# Mutating a minibinder against a Rhizobium DUF6894 protein

The starting design was an 88-residue minibinder that met its target, a DUF6894 domain-containing protein from an unclassified Rhizobium, with one strand and one helix. No experimental measurements were used, so all structures and binding outcomes are computational predictions.

Target sequence: MTMFYFAEQDREGVVEPDIGFDLPDLQAAIDYARDALSDMALDGLPIGNGARYAVTVLGPDRSPIVMVSLRLSLEFCGGSKEHENRSNRDT

Starting binder sequence: DSMKIHVELDIDIGGESISIEVEVSVDDDGNLIISIRFDGTVYSFTVKPPKNPADWMKFLIKLLISLSDFLIEKVIKFLERRRRRRKQ

Computed backbone of the complex, before any changes:
Amino acid sequence: MTMFYFAEQDREGVVEPDIGFDLPDLQAAIDYARDALSDMALDGLPIGNGARYAVTVLGPDRSPIVMVSLRLSLEFCGGSKEHENRSNRDT
Amino acid sequence: DSMKIHVELDIDIGGESISIEVEVSVDDDGNLIISIRFDGTVYSFTVKPPKNPADWMKFLIKLLISLSDFLIEKVIKFLERRRRRRKQ
Repeated sequence: MTMFYFAEQDREGVVEPDIGFDLPDLQAAIDYARDALSDMALDGLPIGNGARYAVTVLGPDRSPIVMVSLRLSLEFCGGSKEHENRSNRDT
Repeated sequence: DSMKIHVELDIDIGGESISIEVEVSVDDDGNLIISIRFDGTVYSFTVKPPKNPADWMKFLIKLLISLSDFLIEKVIKFLERRRRRRKQ
């Protein structure tokens, strides 16, 4: 068991951790970070283009070990070819 | 392909990073074409989307997180080996 801390970041800013969690190993800490990242992204829907979220796993001394981040973007393709149903000229 | 959705997951350990990128487009039949890029390899497959378009983004985020489960063990082992060799 090792103490880990988690700093969470979204568009609003970074939330520094108040408390830590005793977890078996680094893989467990990364699993926690991925769950937190998923929750942040899902709570932020429907977010437009450019949404970014990150969770940083910190060790017992609060030193960063790993950062997991998620970026979402929307790309609109072929905005120049509205007449192109079955004769795709541009893509 | 009137719209593409791009979702990227990055994992950074000790200044080393690796990305899992997912690109989603819609074919002419309304199916989702999902392309996953990891470590220079592209995996592609087609799935039926959720009936409600409002649920597509939820589906994609959950898909990306689930795919990261499959890959994360390999990524951690790879990055930890690189970190240990540098430490010597």

The binder's first strand paired through backbone hydrogen bonds with the target strand from M67 to C77. Binder M3, I5, V7 and L9 lay against target V68, L70, L72, L74 and F76. The binder's helix covered the target surface from I30 to L45, where binder D69 formed a salt bridge with target R34.

Each step mutated the best design so far and was compared with it. Mutations always refer to binder residues.

## Step 1: E8T and I72V

E8T with I72V rendered the binder more potent in the prediction, and both were carried forward. On the strand, T8 gave up a salt bridge with target R71 but kept the backbone hydrogen bond. On the helix, V72 still touched target I30 and added R34. Threonine suits strands and valine may have fitted more snugly, but neither was tested alone.

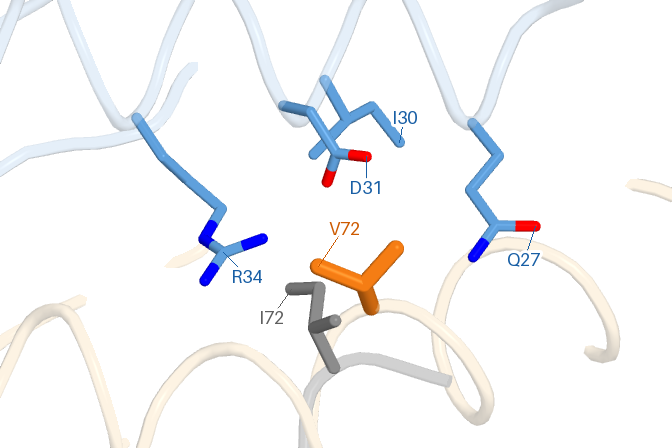
I72V beside target Q27, I30, D31 and R34, with the old side chain gray, the new one orange and target residues blue. In every panel, a dashed line is a polar contact in that particular model; some don't hold up in repeat predictions, and the text doesn't count them.

## Step 2: I11V

In silico, the I11V variant's affinity declined sharply, and isoleucine stayed. I11 had rested against target V68, whereas valine only grazed target V66 and M67. Two helix contacts, with target L42 and R34, also disappeared. One extra carbon was probably needed to reach this hydrophobic patch.

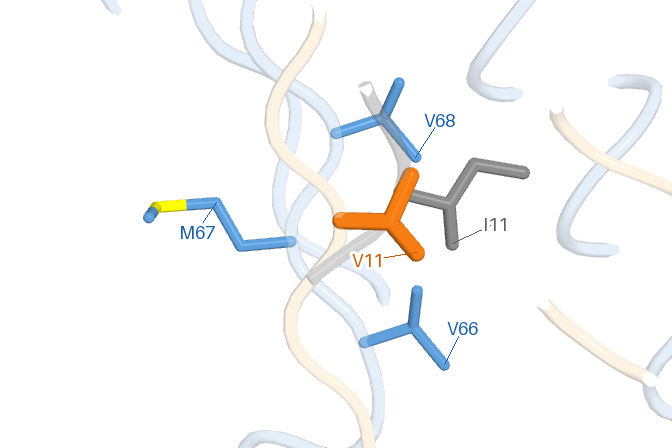
I11V near target V66, M67 and V68.

## Step 3: H6N, D12S and I33E

The H6N, D12S and I33E variant seemed, as modelled, to bind less strongly and was dropped. Strand pairing survived, but N6 lost a hydrogen bond to target E75, and S12 lost side-chain contact with target M67. Position 33, on the third strand, had no lasting target contact, though a charge there might have disturbed the fold. The cause could not be isolated.

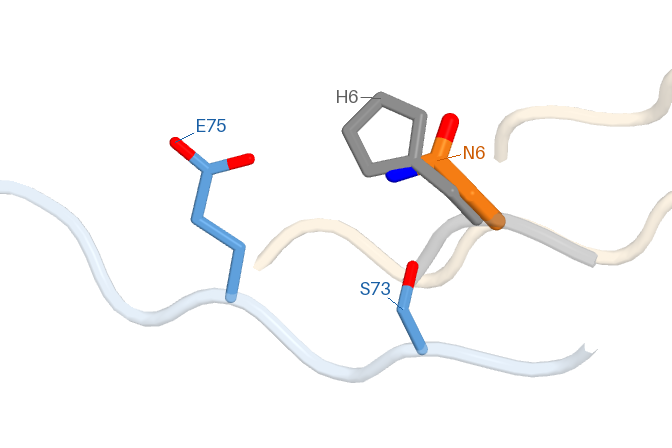
H6N beside target S73 and E75.

## Step 4: M3A, D28K and F59D

M3A, D28K and F59D left predicted potency about the same and were not kept. Alanine still touched target F76, suggesting that position 3 did not need a long side chain. Loop position 28 and helix position 59 made no persistent target contact before or after.

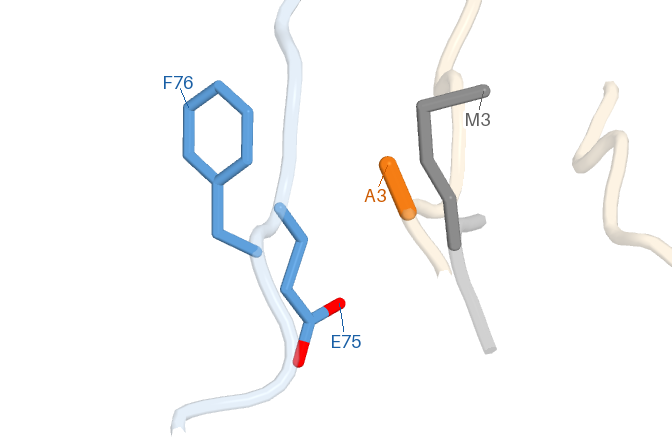
M3A beside target E75 and F76.

## Step 5: V7D

With V7D, computed affinity fell far below that of the best design so far, and the mutation was rejected. V7 had nestled against target L70 and L72, but the variant could not be placed reliably. Burying a carboxylate between leucines likely cost too much, since it would lose water without gaining a partner.

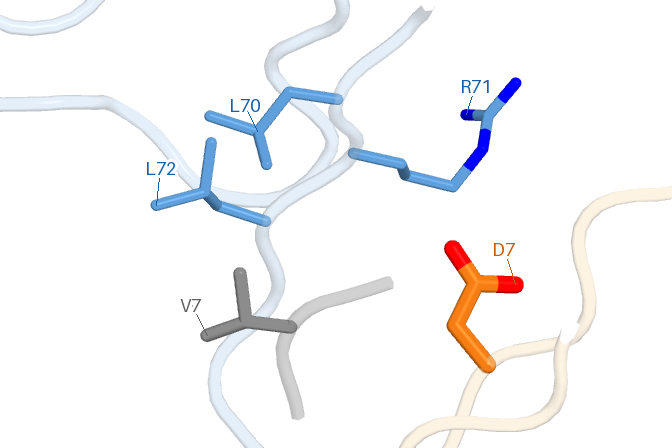
V7D laid onto the earlier design's pose, with target L70, R71 and L72.

## Step 6: K4E and E80K

The K4E and E80K variant was predicted to bind less strongly and was set aside. E4 kept the backbone hydrogen bond with target E75, but brought a negative charge near it and lost contact with target C77. Helix position 80 had no regular partner on the target, making K4E the likelier cause.

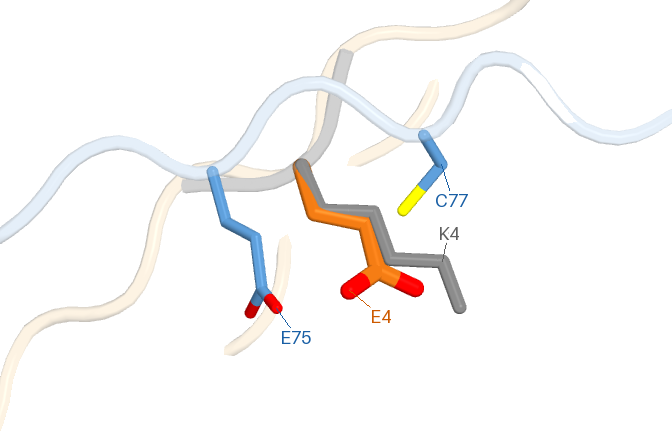
K4E beside target E75 and C77.

## Step 7: K58T

K58T made the binder less potent in the model, so lysine stayed. From the helix, K58 had lain across target L42 and L45, while threonine reached only L42. Lysine's long hydrocarbon stem apparently served as a hydrophobic cover.

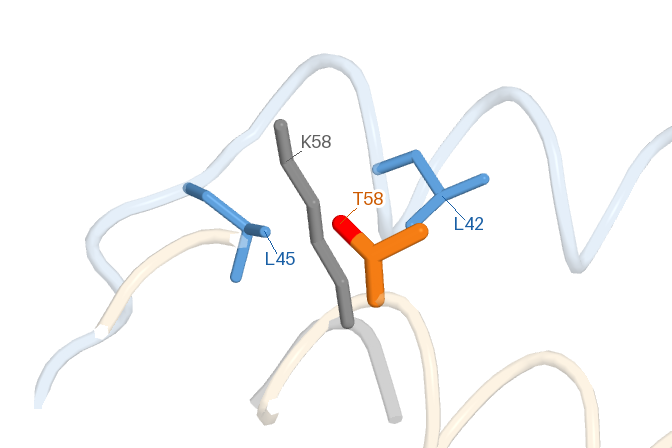
K58T beside target L42 and L45.

## Step 8: S2T, M3A and L71A

In silico, affinity with S2T, M3A and L71A was on par with the best design so far, which was retained. T2 made a backbone hydrogen bond with target C77, which serine had only brushed in that design. A3 again touched target F76, and helix position 71 had no sustained target contact.

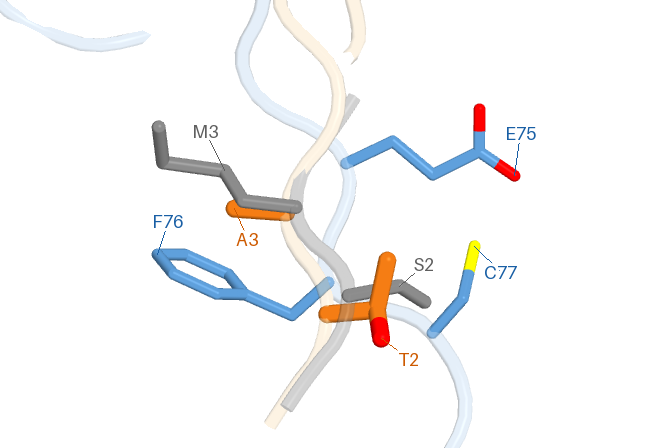
S2T and M3A beside target E75, F76 and C77.

## Step 9: D1N, H6N and P53I

The D1N, H6N and P53I variant was expected to bind more strongly and became the best design so far. N1 hardly touched the target, N6 again lost the hydrogen bond to target E75, and position 53 showed no stable contact. Elsewhere, binder I61 gained contact with target L45, and binder D69 no longer sat close to target D31. Replacing proline may have helped the helix, but no single mutation could be credited. The histidine's hydrogen bond appeared dispensable.

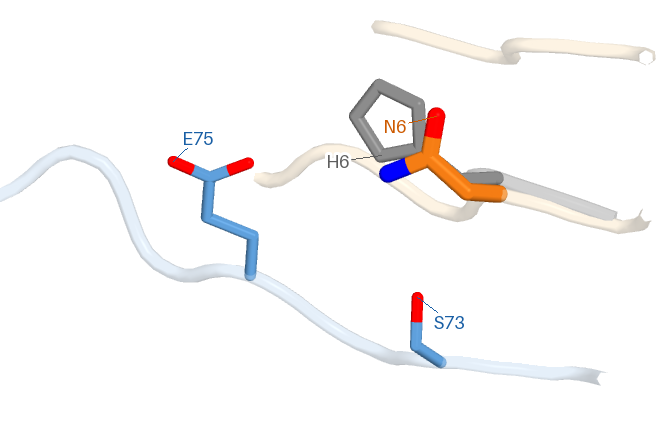
H6N with target S73 and E75.

## Step 10: K4E

K4E alone lowered predicted potency and was discarded. As in step 6, glutamate lost contact with target C77 and sat near target E75. This isolated the mutation's cost and supported charge repulsion as an explanation.

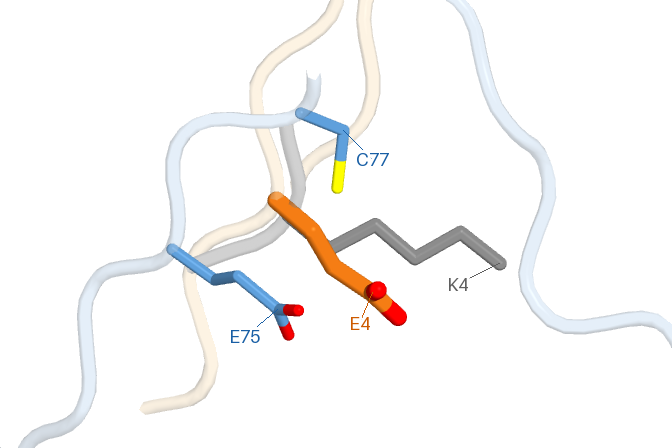
K4E with target E75 and C77.

## Step 11: K4Y and L9Q

Computed affinity dropped steeply with K4Y and L9Q, and neither was kept. K4 had contacted target E75 and C77, and L9 had leaned on target V68 and L70. No trustworthy pose emerged for the variant. A polar amide in that hydrophobic patch was a plausible cause, although tyrosine may have contributed.

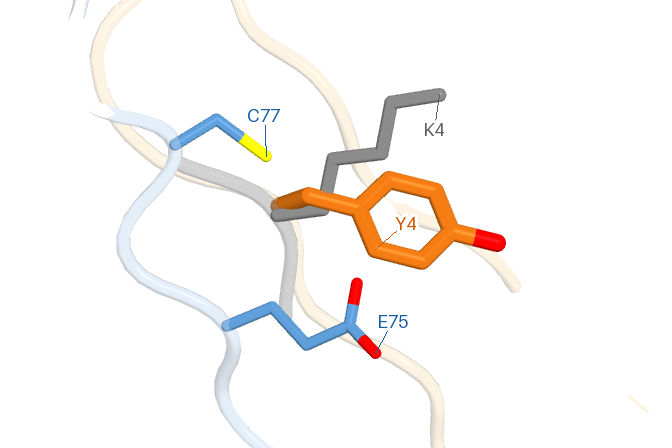
K4Y beside target E75 and C77.

## Step 12: S2T

The S2T variant seemed to bind about as strongly in the model and was not adopted. Both residues hydrogen-bonded to the backbone of target C77. Threonine added side-chain contact there, which apparently mattered little at the strand's end.

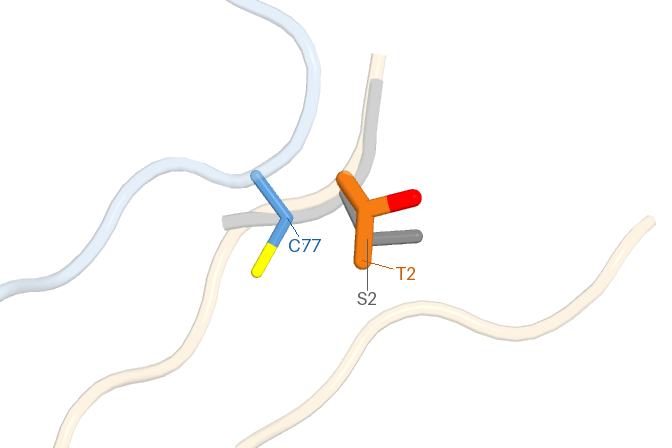
S2T beside target C77.

## Step 13: L9T and S68E

L9T with S68E rendered the binder far less potent in the prediction, and both were rejected. L9 had covered target V68 and L70, and S68 on the helix had hydrogen-bonded to target R34. The variant's placement was uncertain. As in step 11, a polar replacement for L9 accompanied a large loss, though a crowded glutamate could also have been responsible.

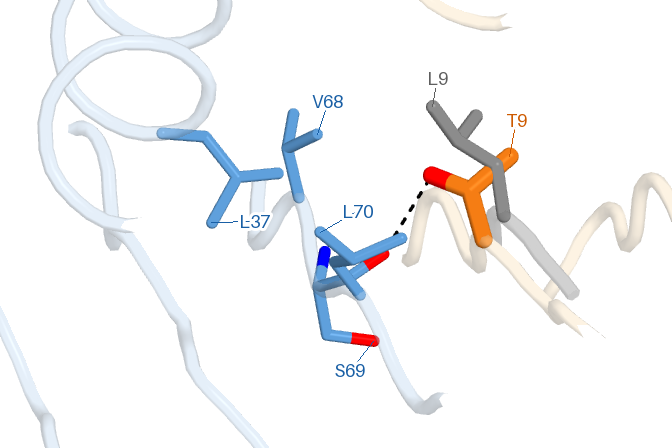
L9T near target L37, V68, S69 and L70.

## Step 14: K58Y, D69W and V72E

In silico, K58Y, D69W and V72E greatly reduced affinity and were abandoned. No dependable pose was found. The original helix residues had covered target L42 and L45, formed the salt bridge with target R34, and touched target I30 and R34, respectively. Losing the salt bridge, adding bulk or placing a charge against I30 could each have hurt.

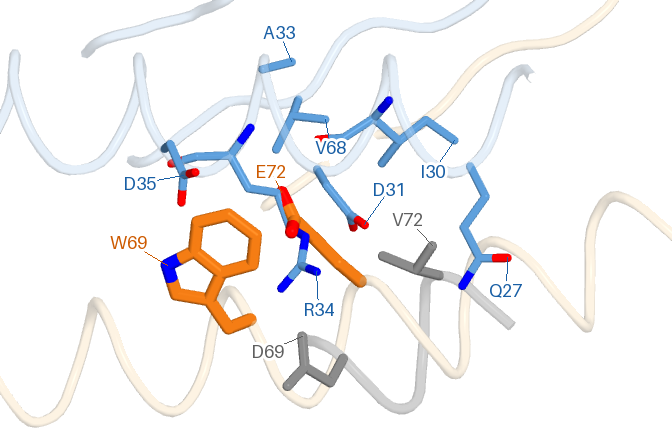
V72E and D69W laid onto the earlier design's pose, with target Q27, I30, D31, A33, R34, D35 and V68.

## Step 15: I65Y

The I65Y variant was predicted to bind less strongly, so isoleucine remained on the helix. Tyrosine traded contact with target S38 for packing against target R34 and D35, plus a hydrogen bond to D35. However, binder L9 lost target L70, and binder I61 lost target L72. The large ring may have wedged the hydrophobic surfaces apart.

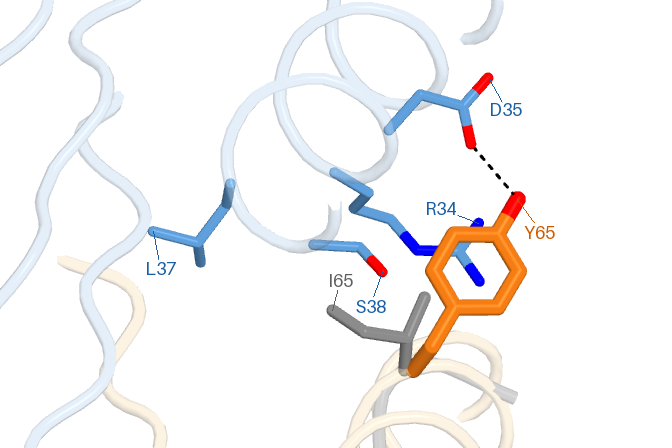
I65Y among target R34, D35, L37 and S38.

## Step 16: I13A

I13A raised predicted potency and was carried forward. Both side chains only skimmed target I65 and V66 at the end of the paired strands, and binder D69 moved near target D31 again. The contacts did not explain the gain.

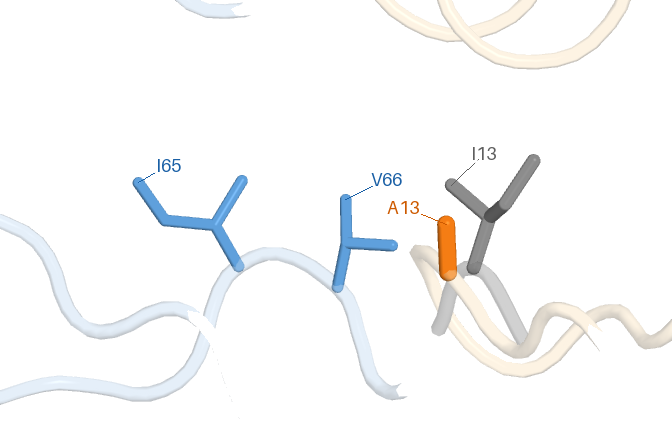
I13A near target I65 and V66.

## Step 17: D28K and P50R

Computed affinity improved with D28K and P50R, and both were kept. Neither loop position contacted the target consistently, and a few packing contacts elsewhere were lost. Added positive charge might have suited this acidic target, but the contacts offered no explanation.

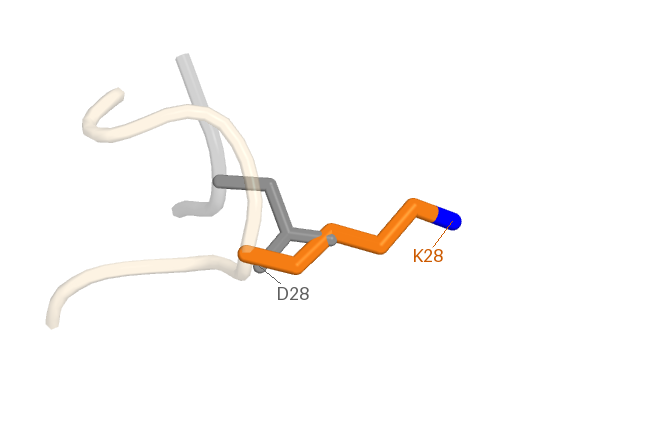
D28K, with no target residue close enough to be drawn.

## The resulting design

The best design overall came from step 17 and carried D1N, H6N, E8T, I13A, D28K, P50R, P53I and I72V. It was predicted to bind far more strongly than the start, with a confidently modelled interface. Binder I53 now lay against target L74 and F76.

Final binder sequence: NSMKINVTLDIDAGGESISIEVEVSVDKDGNLIISIRFDGTVYSFTVKPRKNIADWMKFLIKLLISLSDFLVEKVIKFLERRRRRRKQ

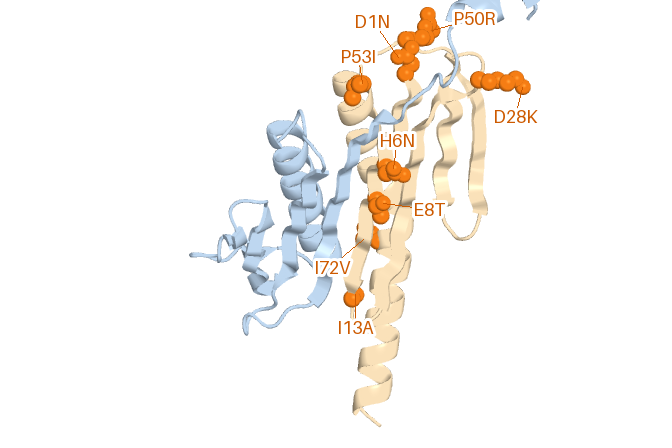
The final complex, with the target pale blue, the binder pale orange and side chains that differ from the start as orange spheres.

## What this target wants from a binder

The predictions favored a strand paired with target M67 to C77, carrying hydrophobic V7, L9 and I11 against target L72, L70 and V68. The evidence was clearest at binder positions 7 and 11, which were mutated alone. Positions 2, 3, 6 and 8 were more forgiving, and alanine was preferred to isoleucine at 13.

On the helix, the models favored a long side chain at binder position 58 over target L42 and L45, and isoleucine rather than tyrosine at 65. Binder S68 and D69 supplied polar partners for target R34, and V72 covered target I30, though none was tested alone.

The predictions argued against charged or polar groups on the strand's hydrophobic face, shorter side chains at binder positions 11 and 58, and an acidic residue opposite target E75. They did not reward an extra hydrogen bond gained at the expense of hydrophobic packing.